# Side-chain substitutions in a minibinder against a WXG100 family protein

Target, a WXG100 family type VII secretion target from Micromonosporaceae (possibly a single domain of the protein): MPEMTFAEFRVALGELQAAIGTVAAEKTRIDTALAAIGAQFAVIDAAWDGPASDSFMELKTWYDGVSTELSSVLGDMIDRMRTAESNYRAAETENQNNAS

Starting binder, a 93-residue minibinder: DDAEEIAAAVVYASRRFLASLLRKMILKFAEKNGGKNVEPMKALGQIVLQAIKLVGDDISEDEIEEYREEIDSAKSADEAVEILLRIIEDAAD

The site is a long, mostly helical face of the target. One stretch runs from Glu15 to Ile44 and leads into a loop carrying Trp48; another runs from Ser55 to Met81. Much of this surface is hydrophobic, interspersed with polar residues such as Glu26, Arg29, Gln40 and Glu58. The binder lays its first helix along the site, including positions 3 to 32, while its second helix contributes positions such as 40, 47, 51 and 54.

All structures and binding effects described here come from structure-based prediction, and none is measured. Each round makes substitutions in the binder and compares the result with the template, the best design up to that point.

## The hydrophobic center of the site

Round 1 combines Phe17Leu and Ile47Thr, and the pair is favored by the calculation. On the binder's first helix, Phe17 contacts target Val66 and Leu70, whereas the smaller leucine keeps only Leu70. On the second helix, Ile47 lies against target Ile37, Gln40 and Ile44, while threonine sits against Ala36 and Ile37. Threonine is smaller and partly polar, which may suit a position beside a glutamine, although this round alone cannot separate the substitutions. Both enter the template.

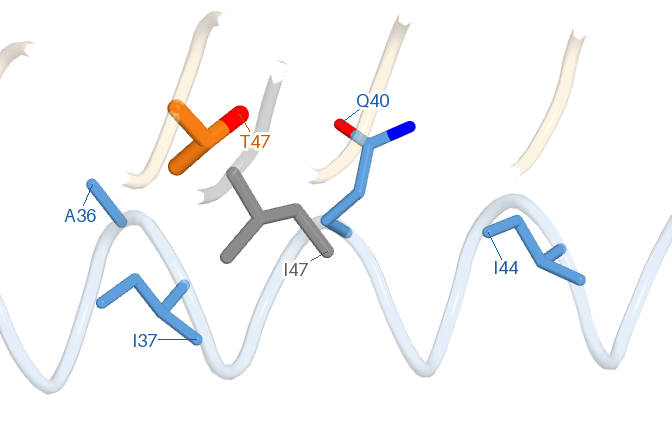
Ile47Thr beside target Ala36, Ile37, Gln40 and Ile44, with the old side chain in gray, the new one in orange and target residues in blue. Here and below, any dashes link polar atoms that lie close in one sampled model; some don't hold up in repeat predictions, and the text doesn't count them.

Round 2 makes the reversal Leu17Phe, which leaves predicted binding about the same. The ring regains target Val66 while keeping Leu70, and binder Leu54 loses target Arg29. Because either residue serves at position 17, the earlier gain probably comes from Ile47Thr. The template keeps Leu17.

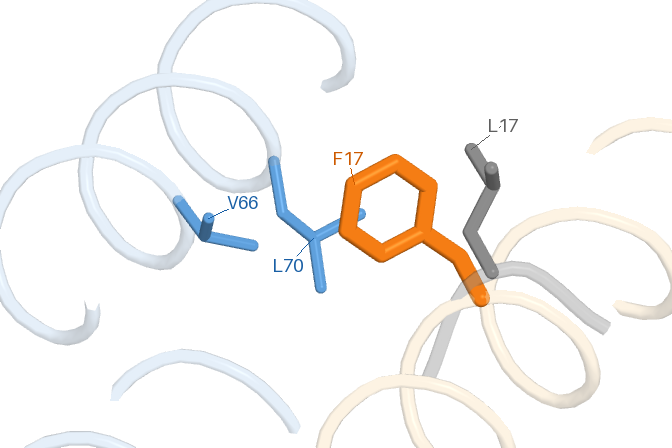
Leu17Phe with target Val66 and Leu70.

In round 3, Ser14Leu performs on a par with the template in silico. The serine, on the first helix, touches target Leu74; leucine also reaches Glu26, Ile30 and Met77. Elsewhere, contacts shift, and binder Asp1 loses its backbone hydrogen bond to target Glu15. The broader packing brings no clear predicted benefit, so Ser14 stays.

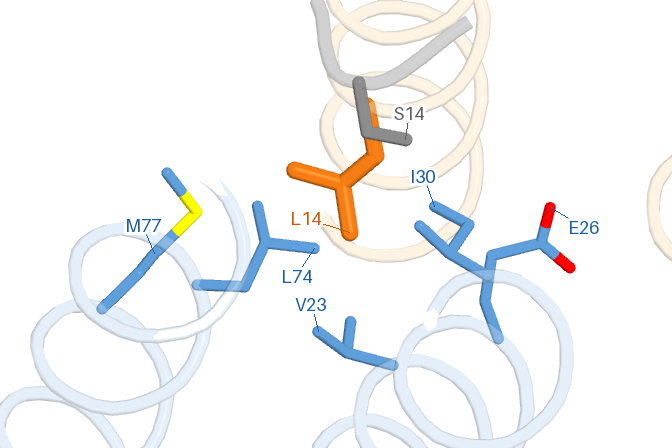
Ser14Leu among target Val23, Glu26, Ile30, Leu74 and Met77.

Round 4 pairs Ala7Leu with Leu21Ala and is strongly disfavored by the calculation. In the template, binder Ala7 rests on target Ala19, and binder Leu21 on target Tyr63 and Val66. The variant cannot be placed reliably on the target, so its contacts are unknown. Shortening Leu21 may remove a central hydrophobic support, but leucine at position 7 could also contribute. Neither substitution is kept.

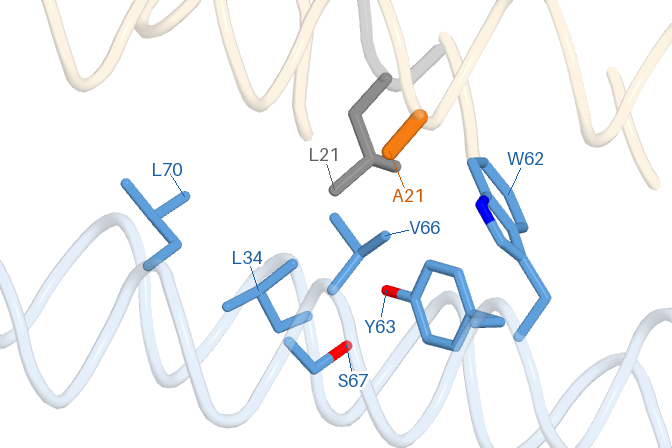
Leu21Ala with target Leu34, Trp62, Tyr63, Val66, Ser67 and Leu70.

Round 5 introduces Leu18Phe, which is predicted to stabilize the complex. Leucine at this first-helix position only grazes target Leu34 and Leu70. Phenylalanine settles against both and extends to Ile30 and Ala33, while binder Leu21 gains contact with target Leu70. The larger, flat ring plausibly fills hydrophobic space between the target's helices that leucine leaves open. Phe18 joins the template.

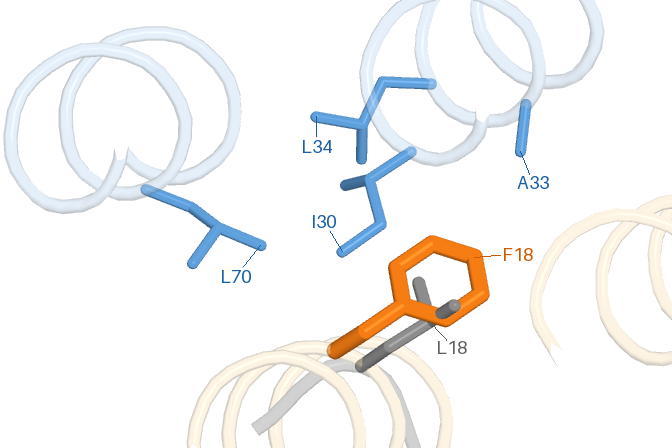
Leu18Phe with target Ile30, Ala33, Leu34 and Leu70.

## The flank and ends of the interface

Round 6 places Leu44Arg and Val55Ile on the second helix, and the variant underperforms by a wide margin in silico. Binder Leu44 contacts target Gln40 and Ile44, but arginine only brushes Gln40. Position 55 meets target Ile30 with either side chain, although binder Phe18 now loses Ile30 and gains Ile37. The cost could come from exchanging a hydrophobic contact for a charge, from crowding near target Ile30, or from both. The template is unchanged.

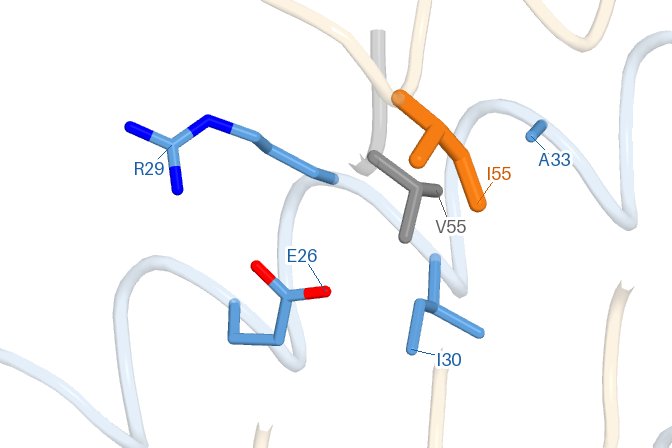
Val55Ile near target Glu26, Arg29, Ile30 and Ala33.

In round 7, Lys28Tyr is predicted to destabilize the complex severely. The lysine, late in the first helix, lies along target Leu59 and Trp62. Tyrosine keeps Leu59 and forms a hydrogen bond to Glu58 but gives up Trp62. Binder Leu21, Met25 and Leu54 also lose target Leu70, Phe41 and Arg29, respectively. A rigid ring seems to fit here less well than a flexible chain, and the new hydrogen bond apparently does not compensate. Lys28 is retained.

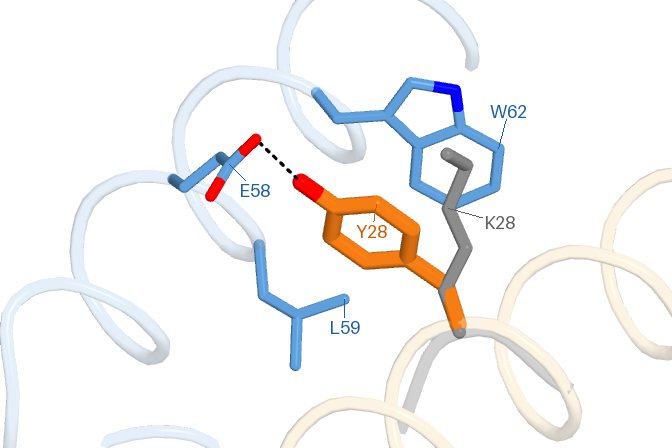
Lys28Tyr with target Glu58, Leu59 and Trp62.

Round 8 tests Ala7Lys with Lys32Ile, and the calculation shows no clear preference. Lysine at position 7 keeps target Ala19 and adds Thr22. At the other end of the helix, isoleucine extends the contact of position 32 from target Ser55 to Trp48 and Leu59 as well. Binder Val11, meanwhile, loses target Glu26. Extra contact at these ends may be worth little, or the effects may cancel. Neither substitution is adopted.

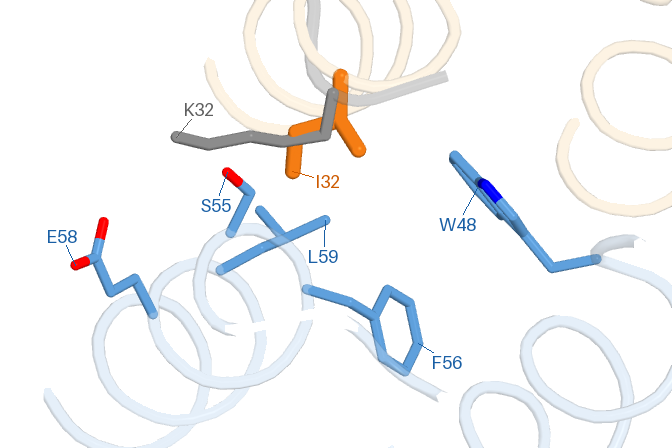
Lys32Ile with target Trp48, Ser55, Phe56, Glu58 and Leu59.

Lys28Arg, in round 9, is essentially neutral in silico. Like lysine, arginine is long, flexible and positively charged, and it preserves the contacts with target Leu59 and Trp62. The contrast with tyrosine suggests that this position suits a chain able to lie along the tryptophan. The template keeps lysine.

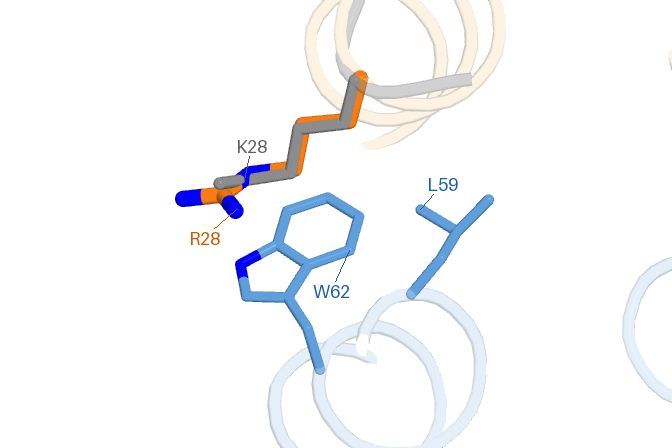
Lys28Arg beside target Leu59 and Trp62.

Round 10 combines Ala7Ile with Lys28Arg and is disfavored by the calculation. Isoleucine adds target Thr22 to the Ala19 contact, while arginine now holds Trp62 without Leu59. Since Lys28Arg alone is neutral, the penalty points to Ala7Ile or to the combination. A side chain branched close to the backbone may sit awkwardly where alanine fits, though the contacts do not establish this. The pair is discarded.

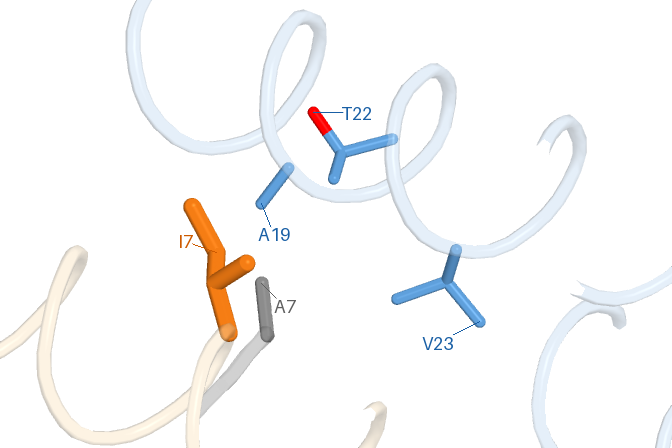
Ala7Ile with target Ala19, Thr22 and Val23.

Round 11 makes Val10Leu and Met25Leu, with little change in predicted stability. Leucine at position 10 keeps target Val23 and Met77 and adds Met81. At position 25, leucine retains target Trp62 and Tyr63 but misses Ile37 and Phe41, which the longer methionine reaches. A gain at one position may offset a loss at the other. Binder Val10 and Met25 remain.

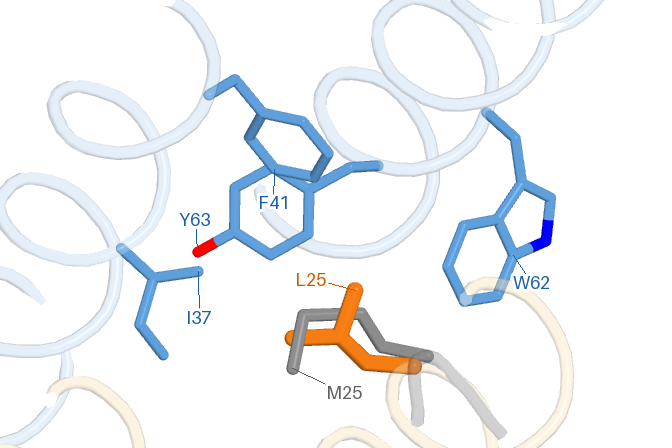
Met25Leu with target Ile37, Phe41, Trp62 and Tyr63.

## The target surfaces around Met77 and Trp48

In round 12, Ser14Met and Ala43Tyr together outperform the template in silico. Both original side chains are small and make only marginal contact. Methionine on the first helix reaches target Val23, Glu26, Leu74, Met77 and Ile78. Tyrosine on the second covers target Val43, Ile44 and Trp48 and forms a hydrogen bond to Gln40. Binder Glu39 and Pro40 also come against target Trp48.

Each substitution appears to occupy underused hydrophobic surface. Neither is tested alone, and the neutral Ser14Leu result shows that added contact need not help, so the credit belongs to the pair. Both are carried forward.

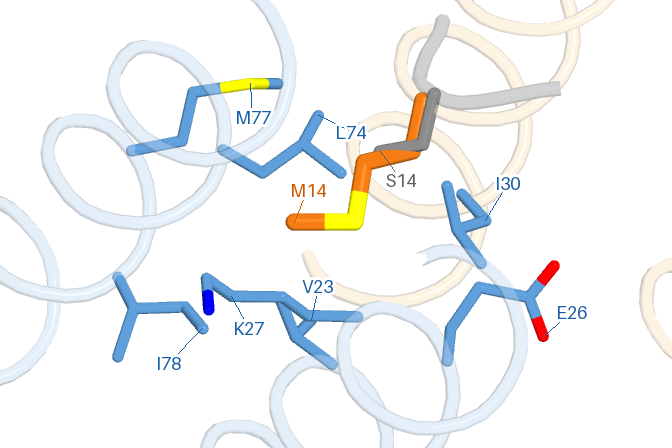
Ser14Met among target Val23, Glu26, Lys27, Ile30, Leu74, Met77 and Ile78.

Round 13 pairs Asp1Glu with Tyr43Phe, and predicted binding holds roughly level. At the binder's N-terminus, aspartate scarcely meets target Glu15, whereas glutamate brings a like charge close to it. Phenylalanine loses the hydrogen bond but still lies against target Gln40, Val43, Ile44 and Trp48. This suggests that the ring matters more than the hydroxyl at binder position 43. The template stays as it is.

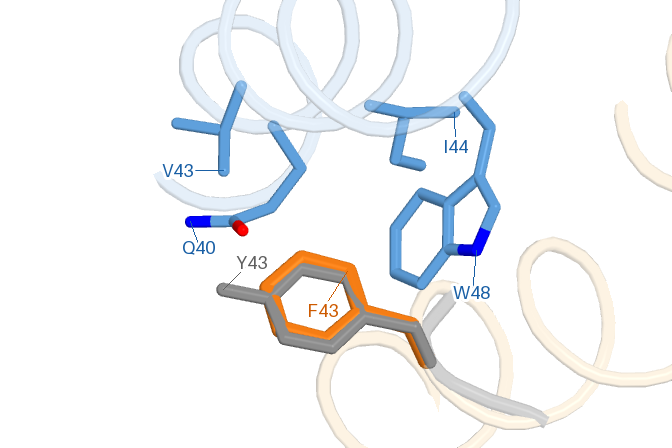
Tyr43Phe with target Gln40, Val43, Ile44 and Trp48.

## The central contacts and their margins

Round 14 introduces Leu17Met and Leu21Phe, which the calculation neither favors nor disfavors. Methionine extends from target Leu70 to Val73, Leu74 and Met77. Phenylalanine keeps target Leu34, Tyr63, Val66 and Leu70 and adds Ser67, while binder Lys24 loses target Trp62. Larger hydrophobic residues seem to be accommodated here without net advantage, and both leucines stay.

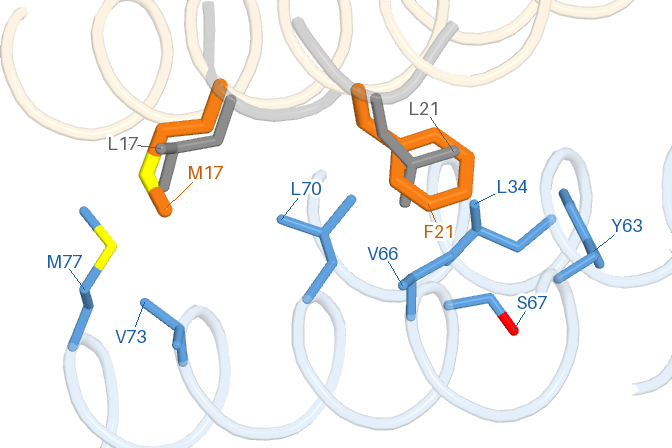
Leu21Phe and Leu17Met with target Leu34, Tyr63, Val66, Ser67, Leu70, Val73 and Met77.

In round 15, Phe18Trp with Leu44Ala underperforms in silico. Tryptophan keeps target Ile30, Ala33 and Leu34 and adds Ile37, while alanine nearly loses the leucine's contact with target Ile44. Binder Tyr43 loses its hydrogen bond to target Gln40, and both it and binder Glu39 part from target Trp48. An oversized ring or the missing leucine could shift the second helix. Both variants that replace binder Leu44 fare worse, but each carries another substitution. Phe18 and Leu44 are retained.

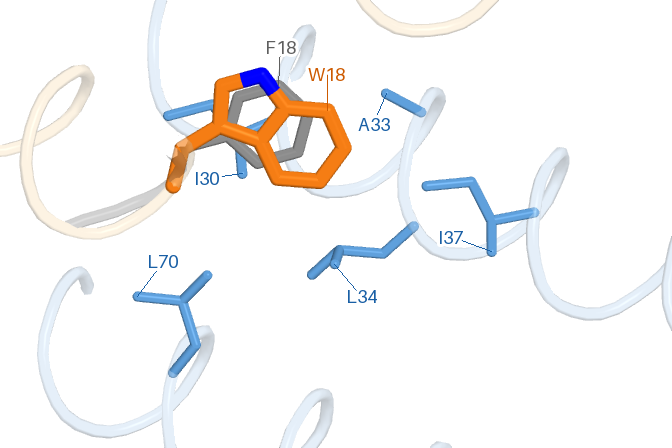
Phe18Trp with target Ile30, Ala33, Leu34, Ile37 and Leu70.

Round 16 tests Ala7Arg, which has no appreciable effect on predicted binding. Arginine touches target Thr22 as well as Ala19, as lysine and isoleucine do. Size alone therefore seems unlikely to explain round 10; a flexible chain may turn toward solvent more easily than a branched one. The template keeps Ala7.

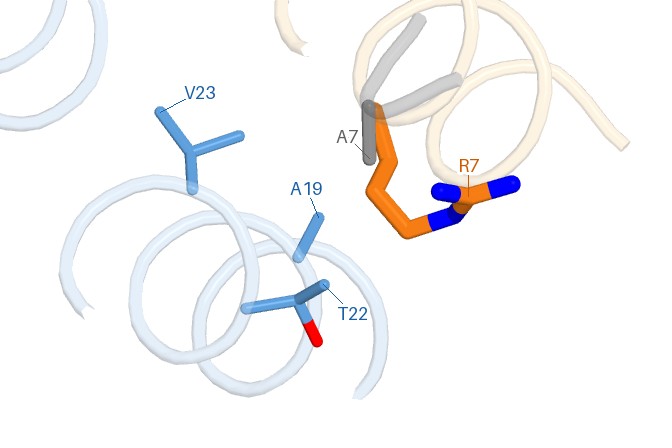
Ala7Arg near target Ala19, Thr22 and Val23.

Round 17 combines Ala13Leu and Lys32Asp, and the variant roughly matches the template in silico. Leucine firms up the alanine's glancing contact with target Met77. Aspartate gives up the lysine's contact with target Ser55 and only skims Leu59, while binder Asp1 regains its backbone hydrogen bond to target Glu15. Position 32 appears to tolerate even a charge reversal, unless the other changes mask a cost. Neither substitution is kept.

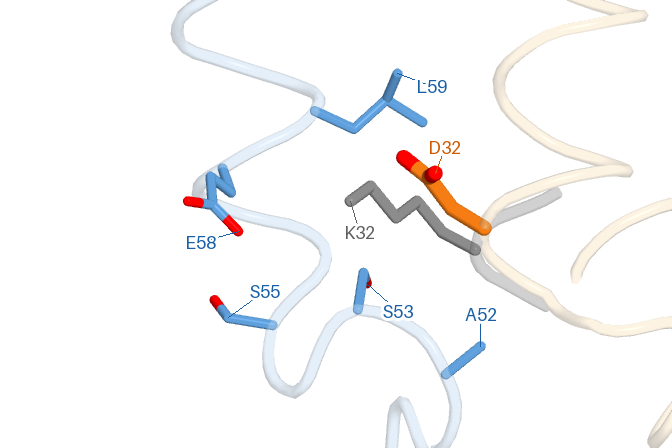
Lys32Asp with target Ala52, Ser53, Ser55, Glu58 and Leu59.

## The interface as a whole

The best design overall is the template from round 12: DDAEEIAAAVVYAMRRLFASLLRKMILKFAEKNGGKNVEPMKYLGQTVLQAIKLVGDDISEDEIEEYREEIDSAKSADEAVEILLRIIEDAAD

It carries Ser14Met, Phe17Leu, Leu18Phe, Ala43Tyr and Ile47Thr. The calculation strongly favors it over the starting binder and models its interface with confidence.

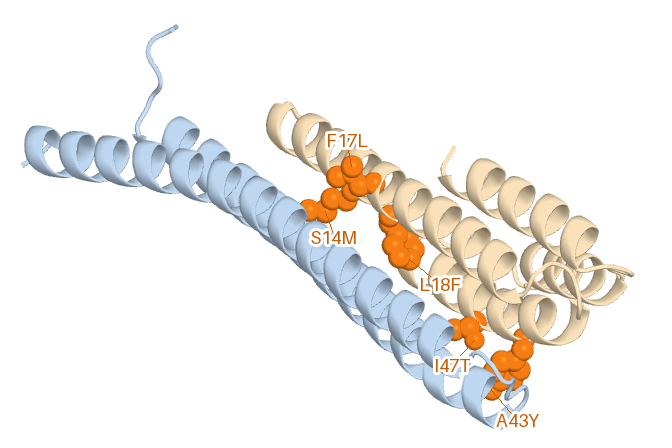
The whole final complex, with the target in pale blue, the binder in pale orange and the side chains that differ from the start as orange spheres.

The predictions favor a binder that spans both helical stretches of the target with hydrophobic side chains. The clearest single preference is phenylalanine at binder position 18, against target Ile30, Ala33 and Leu34. Binder Leu21, Met25 and Phe29 continue this surface toward target Tyr63, Trp62 and Phe56, and position 17 accepts leucine or phenylalanine. Methionine at 14 and an aromatic ring at 43 are favored together, covering the target surfaces around Met77 and Trp48. Position 47 appears to prefer threonine to isoleucine, and position 28 suits lysine or arginine lying along target Trp62. Binder Arg15 forms a salt bridge with target Glu26, although its contribution is untested.

The calculation disfavors tyrosine at binder position 28 and probably isoleucine at 7. Paired substitutions also argue, less directly, against shortening Leu21, replacing Leu44 with a charged or very small residue, or enlarging Phe18 to tryptophan; Ala7Leu and Val55Ile share that suspicion. Added contact alone often changes little. The predicted gains come mostly where a side chain that falls short of the target's hydrophobic surface is replaced by one that fits it while the central contacts stay in place.